Scientist: How does a small helical binder grip a surface where leucines and other greasy side chains lie among arginines, lysines and glutamates? That is the problem posed by this Hpt domain protein from Lysobacter.

Target: MTIHFPELAKLLENDQNKLQRVVWEFYRSSIKDLRRLEQAAAANEWQSVQRLAQRIQIGCLQLGEHDAANAAAGLAHSSAEFFADAYRQSLPQIVQTLDRAEEFVARGIAERNLPPDSAGVDITRH

Starting minibinder: MDISDEELAEILKEIFLIVMYGNPDYLAKMRKQAAELAEQTGESEEEALERLEDEQAKQAAANWAD

Predicted structure:
Amino acid sequence: MTIHFPELAKLLENDQNKLQRVVWEFYRSSIKDLRRLEQAAAANEWQSVQRLAQRIQIGCLQLGEHDAANAAAGLAHSSAEFFADAYRQSLPQIVQTLDRAEEFVARGIAERNLPPDSAGVDITRH
Amino acid sequence: MDISDEELAEILKEIFLIVMYGNPDYLAKMRKQAAELAEQTGESEEEALERLEDEQAKQAAANWAD
């Protein structure tokens, strides 16, 4: 039996409705933040990169995803000189957490036999 | 809908506070900021920390609305 986000599930007292909602909101927000972070880096807006990485870090911490949170923290300390290396080093852990969130949300939707949340949502890995 | 947006925001604030107190590095950062704020405003460090906790929890919940 695979338990996604066991620390979060414990905090929510195994309330599956709350768990599904929180993980869905994490996924939606973090995908948007990561895209905006990449755009900010391309525009040399390093305060925005730092802010967006910190937002992703906090979300990962709330889910109990410590490896992804550490990766996001490393990205928050990057600069124009070090961003490419920091991004390459950090992205795999962040994406792995996003993939788990996507899988968890998709499983929950299928289990409840409910329509997808939004017809316009693009759930892609890059 | 089982959970309203308002209930979700309260859940996210509570999770943030639990995570903050369970992370020594984050807590130390918050206490340092509180000490600096207290020195500027004349309030106690505990009063400043409470305000910062409320502000950060609110921001953490708001991040997901944007």
């Amino acid at each position: 039996m695979t338990i996604h986000f066991p620390e979060l599930a414990k905090l929510l007292e195994n309330d599956q409705n709350k768990l599904q909602r929180v993980v869905w909101e994490f996924y939606r927000s973090s995908i948007k933040d990561l895209r905006r972070l990449e755009q900010a880096a391309a525009a040399n807006e390093w305060q925005s990169v730092q802010r967006l990485a910190q937002r992703i870090q906090i979300g990962c911490l709330q889910l109990g995803e410590h490896d992804a949170a550490n990766a996001a923290a490393g990205l928050a300390h990057s600069s124009a000189e070090f961003f490419a290396d920091a991004y390459r080093q950090s992205l795999p852990q962040i994406v792995q957490t996003l993939d788990r969130a996507e899988e968890f949300v998709a499983r929950g939707i299928a289990e409840r036999n409910l329509p997808p949340d939004s017809a316009g949502v693009d759930i892609t890995r890059h | 809908m089982d959970i309203s947006d308002e209930e979700l925001a309260e859940i996210l604030k509570e999770i943030f506070l639990i995570v903050m107190y369970g992370n020594p590095d984050y807590l130390a950062k918050m206490r340092k900021q509180a000490a600096e704020l207290a020195e500027q405003t004349g309030e106690s460090e505990e009063e400043a920390l409470e305000r910062l906790e409320d502000e950060q929890a609110k921001q953490a919940a708001a991040n997901w609305a944007d």

Colleague: It has to cover the hydrophobic groups while leaving the charges water or a partner. All structures and outcomes here are computed, not measured, with binding changes reflecting how a structure prediction model rates each variant's interface.

Scientist: What does the binder substitution D25N do?

Colleague: Predicted affinity is essentially unchanged. Neither side chain, in helix 2, touches the target consistently, so the charge seems unimportant. The starting design remains the parent sequence.

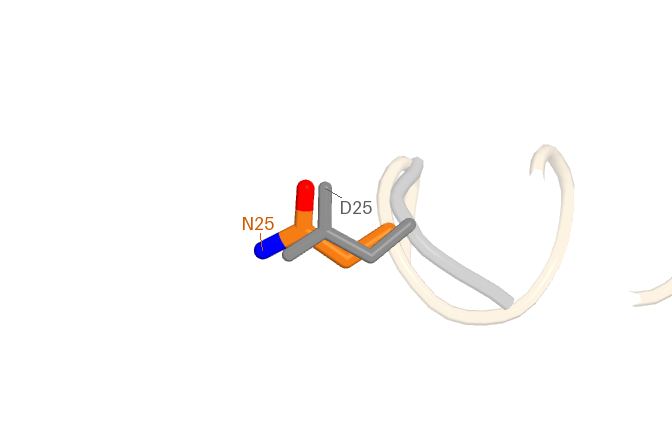
D25N, with no target residue close enough to draw; close-ups show old side chains gray, new ones orange and target residues blue. Throughout, dashed lines are the polar contacts of just the one model drawn; only those that persist from model to model count as bonds in the text.

Scientist: And V19M, in helix 1?

Colleague: Predicted affinity rises sharply, and this becomes the parent sequence. Valine reaches only the target's L61, whereas methionine also meets its E7, L8, Q62 and G64. The longer, flexible side chain probably fills space that valine leaves empty. Nearby, binder N23 gains a hydrogen bond to target H66.

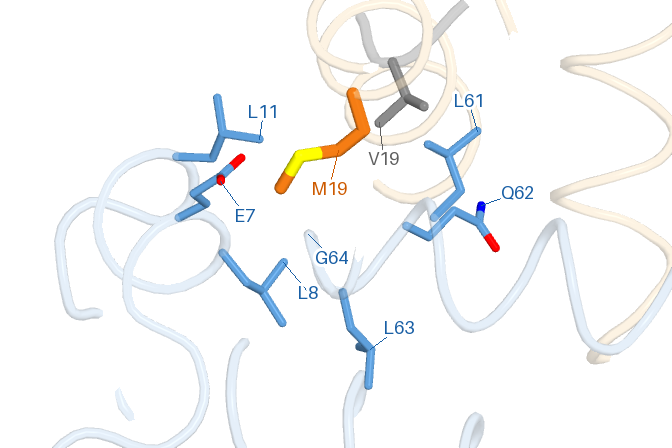
V19M among target E7, L8, L61, Q62 and G64.

Scientist: What about I11E/F16H, on the same helix?

Colleague: That variant is far less likely to bind, by the model. In the parent sequence, I11 rests against target K18, and F16 against target I58 and L61. Afterward, the binder cannot be placed reliably. Making a hydrophobic face polar may be the cause, though either substitution could be responsible.

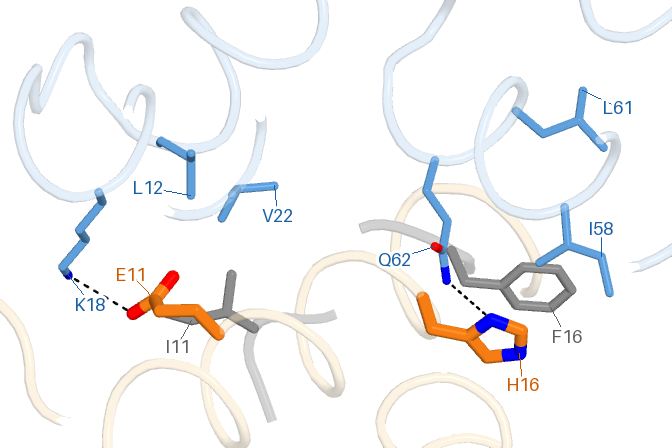
I11E/F16H near target K18, I58 and L61.

Scientist: How does I18V/K29A fare?

Colleague: It is a better predicted binder, and both substitutions carry forward. The smaller V18 keeps the contact with target L11, while binder I15 gains one with target L12. In helix 2, K29 only grazes target Q57, and alanine makes no lasting contact. Trimming may let the helices settle closer, but neither substitution can claim the credit alone.

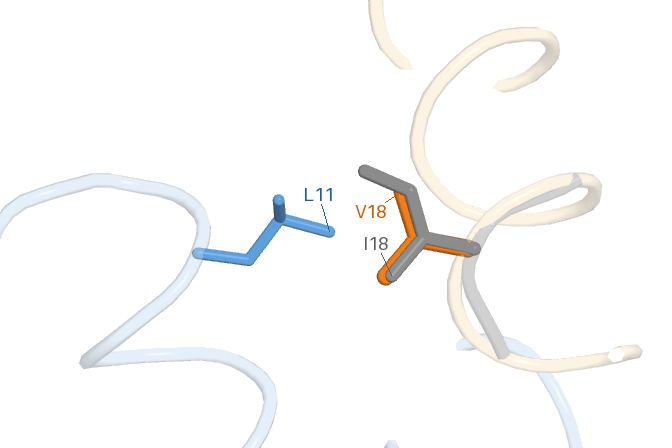
I18V beside target L11.

Scientist: What happens with W64T, in helix 3?

Colleague: Predicted affinity falls steeply. Tryptophan lies against the target's E25, F26, G59 and Q62, and its backbone hydrogen-bonds to R28. With threonine, no dependable complex emerges, presumably because a small polar side chain cannot cover that patch.

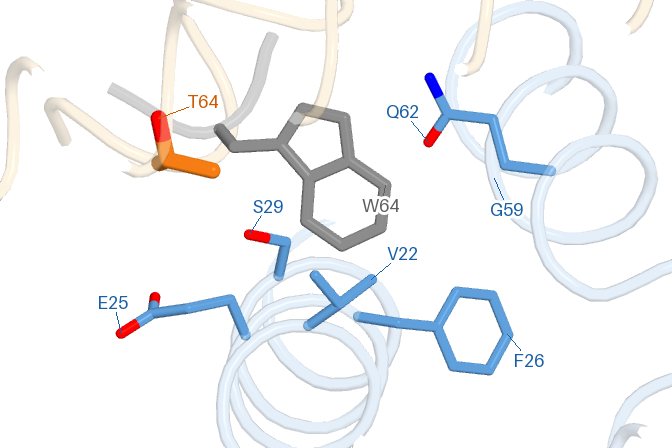
W64T facing target E25, F26, G59 and Q62.

Scientist: And the step I11V/D66S?

Colleague: It scores far below the parent sequence in the model. Valine still touches target K18, but serine at the binder's tail gives up the salt bridge to target R55 and just brushes R28 and K32. Binder F16 and M19 also lose contacts. Lost charge pairing and looser packing could both contribute.

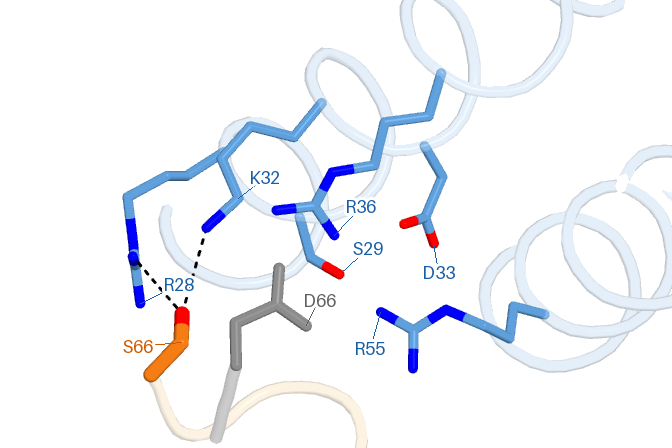
D66S near target R28, K32 and R55.

Scientist: What does M1H/N23T do?

Colleague: It makes a much poorer predicted binder. Beforehand, M1 touches target R112, while N23, in the loop after helix 1, lies against target L61 and hydrogen-bonds to H66 and N70. The variant's placement is uncertain. Threonine may not reproduce the amide's bonds, but its effect is entangled with that of M1H.

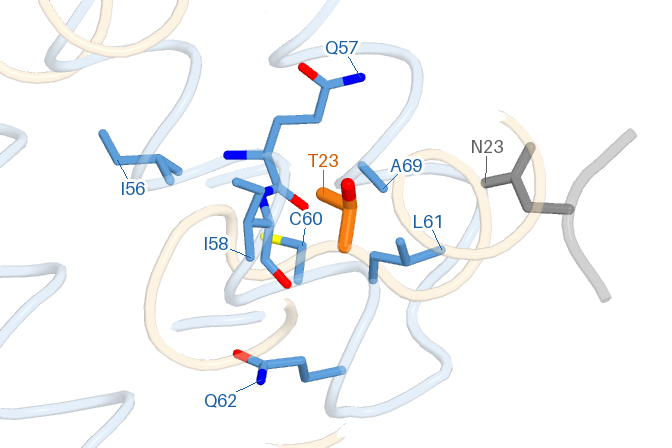
N23T laid onto the parent sequence's pose, near target Q57, L61 and A69.

Scientist: How about D5N/W64F?

Colleague: Predicted affinity rises, making this the parent sequence. In helix 1, N5 replaces a salt bridge to target R21 with a hydrogen bond. F64 keeps target E25 and F26 and adds S29, while giving up G59, Q62 and the backbone bond to R28. A smaller aromatic ring seems sufficient, though the gain could come from either substitution.

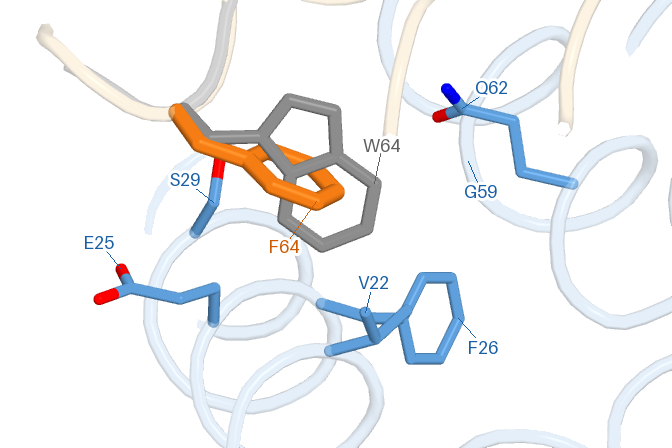
W64F beside target E25, F26 and S29.

Scientist: Does D25N behave differently in this background?

Colleague: Predicted binding again holds level, so the parent sequence stays. D25 now hydrogen-bonds to target N70, and asparagine keeps the contact without the bond. That bond apparently contributes little.

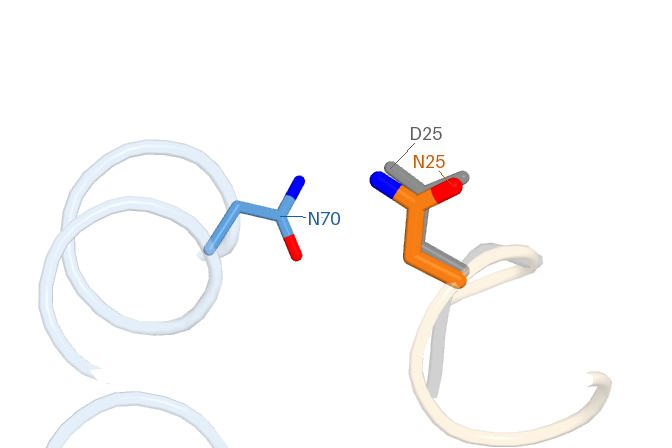
D25N next to target N70.

Scientist: What about D66L?

Colleague: It is less likely to bind, by the model. Aspartate pairs with target R55, while leucine finds no regular partner. With only this position changed, the result suggests that the tail benefits from a negative side chain.

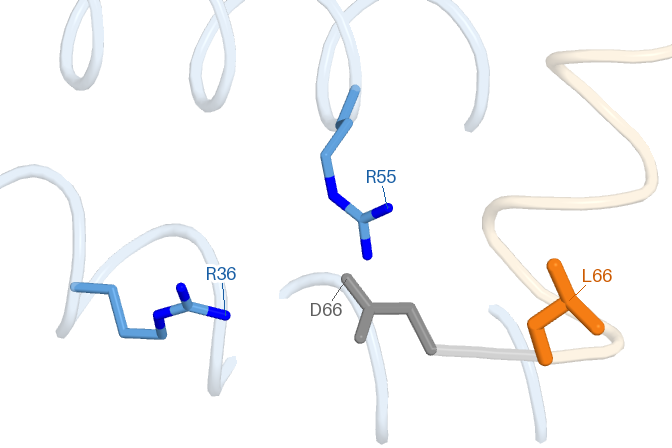
D66L near target R36 and R55.

Scientist: And Q56F, in helix 3?

Colleague: Predicted affinity drops a long way. Glutamine has no persistent target contact, and phenylalanine only skims target Q54. Helix 3 gains contacts elsewhere, but binder M19 loses target L8, and binder N23 loses target L61 and its bond to H66. The ring may shift the binder's seating.

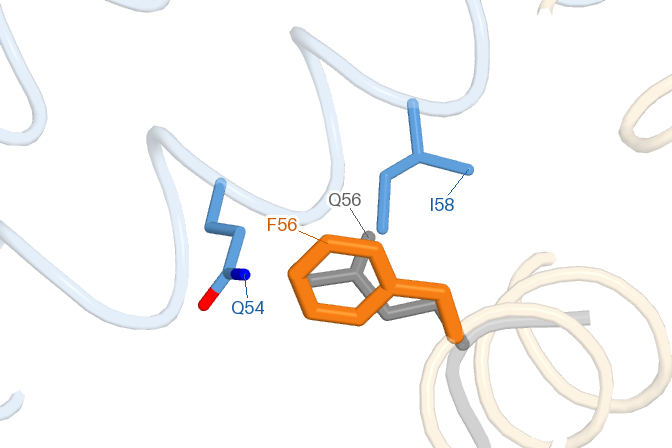
Q56F near target Q54 and I58.

Scientist: What comes of M1W, at the N-terminus?

Colleague: The model scores it far below the parent sequence. Methionine only brushes target N17, whereas tryptophan lies against the target's Q20, R21 and W24. These contacts don't explain the decline, and they show that touching more need not help.

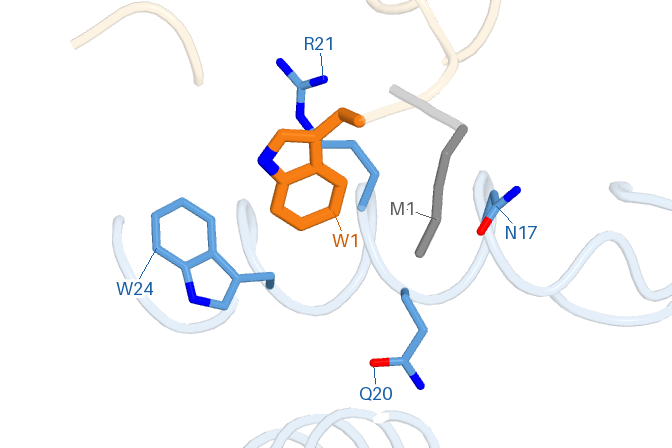
M1W near target N17, Q20, R21 and W24, with the old binder laid onto the new pose.

Scientist: What about I3M/Q56F?

Colleague: It is a poorer predicted binder. In the opening loop, M3 preserves isoleucine's contacts with target K18 and R21, including the backbone bond to R21. F56, like glutamine, stays largely clear of the target. The contacts offer no explanation, though Q56F is suspect given its result alone.

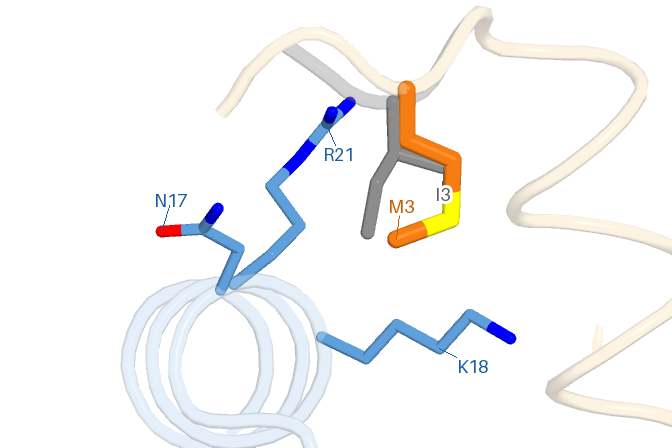
I3M beside target N17, K18 and R21.

Scientist: How does I11W/N23I do?

Colleague: Predicted affinity falls heavily. I11's contact with target K18 and N23's bonds to target H66 and N70 give way to an unresolved arrangement. Tryptophan may crowd the interface, and isoleucine's side chain cannot hydrogen-bond, so either could be at fault.

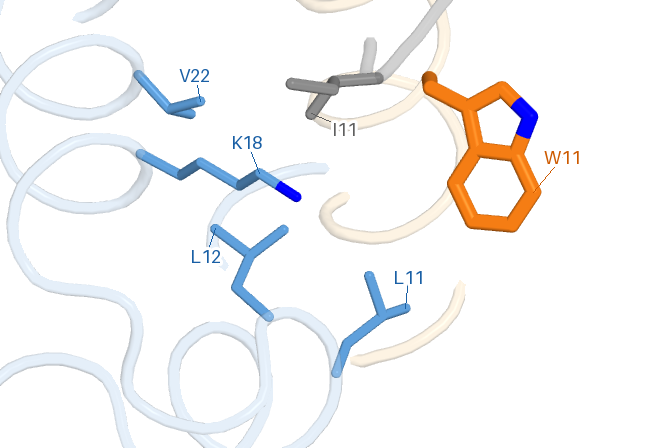
I11W laid onto the parent sequence's pose, near target L11, L12, K18 and V22.

Scientist: And F64T/D66N?

Colleague: By the model, it is much less likely to bind, and it has no trustworthy position on the target. It removes both the ring against target E25, F26 and S29 and the charge paired with R55. The earlier W64T result suggests that losing the ring could suffice.

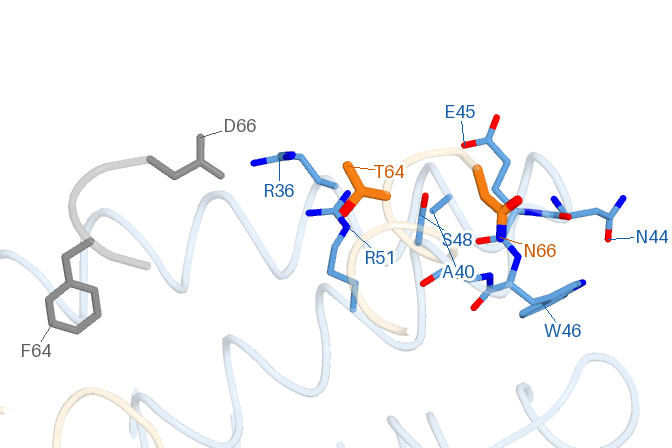
F64T/D66N laid onto the parent sequence's pose, with target residues including R36, W46 and R51.

Scientist: What does I3S/I11V give?

Colleague: A far poorer predicted binder. Serine loses I3's hold on target K18 and R21, and V11 slips off K18, only grazing target L12. Binder E7 gains a salt bridge to K18, but binder L8, I15 and N23 lose interactions. The isoleucines probably help by covering the hydrocarbon stems of those basic residues.

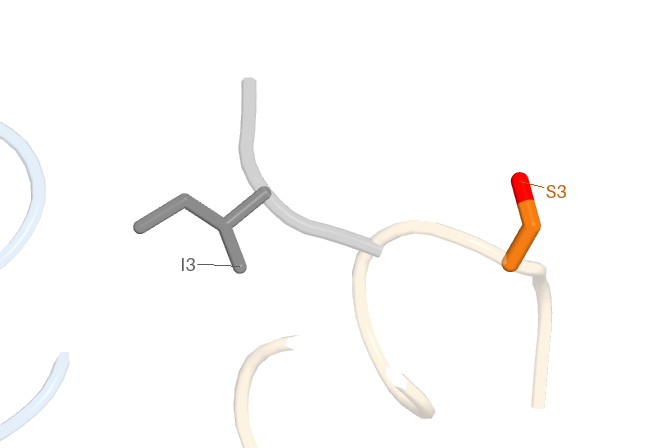
I3S, with the old binder laid onto the new pose and no target residue close enough to draw.

Scientist: Which design is best overall?

Colleague: The one carrying D5N/I18V/V19M/K29A/W64F. It is a far better predicted binder than the start, with a confidently modelled interface.

Final sequence: MDISNEELAEILKEIFLVMMYGNPDYLAAMRKQAAELAEQTGESEEEALERLEDEQAKQAAANFAD

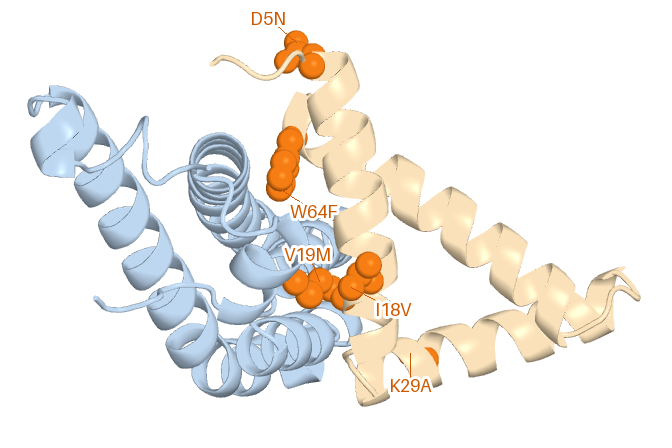
The final complex, with the target pale blue, the binder pale orange and side chains that differ from the start as orange spheres.

Scientist: So what does this target want from a binder?

Colleague: The predictions favor a hydrophobic face on helix 1, with binder L12, I15, F16 and V18 covering the target's L11, V22 and L61. They most clearly favor a long, flexible methionine at 19, reaching toward target L8 and Q62, an aromatic ring at 64 against target F26, and aspartate at 66 for target R55. They also support keeping isoleucines at 3 and 11 beside target K18, and asparagine at 23 for target H66 and N70, although those positions change only in paired substitutions. Position 25 accepts either acid or amide. They argue against making the hydrophobic face polar, putting threonine at 64, removing the side-chain charge at 66, or adding bulky aromatics at 1 or 56.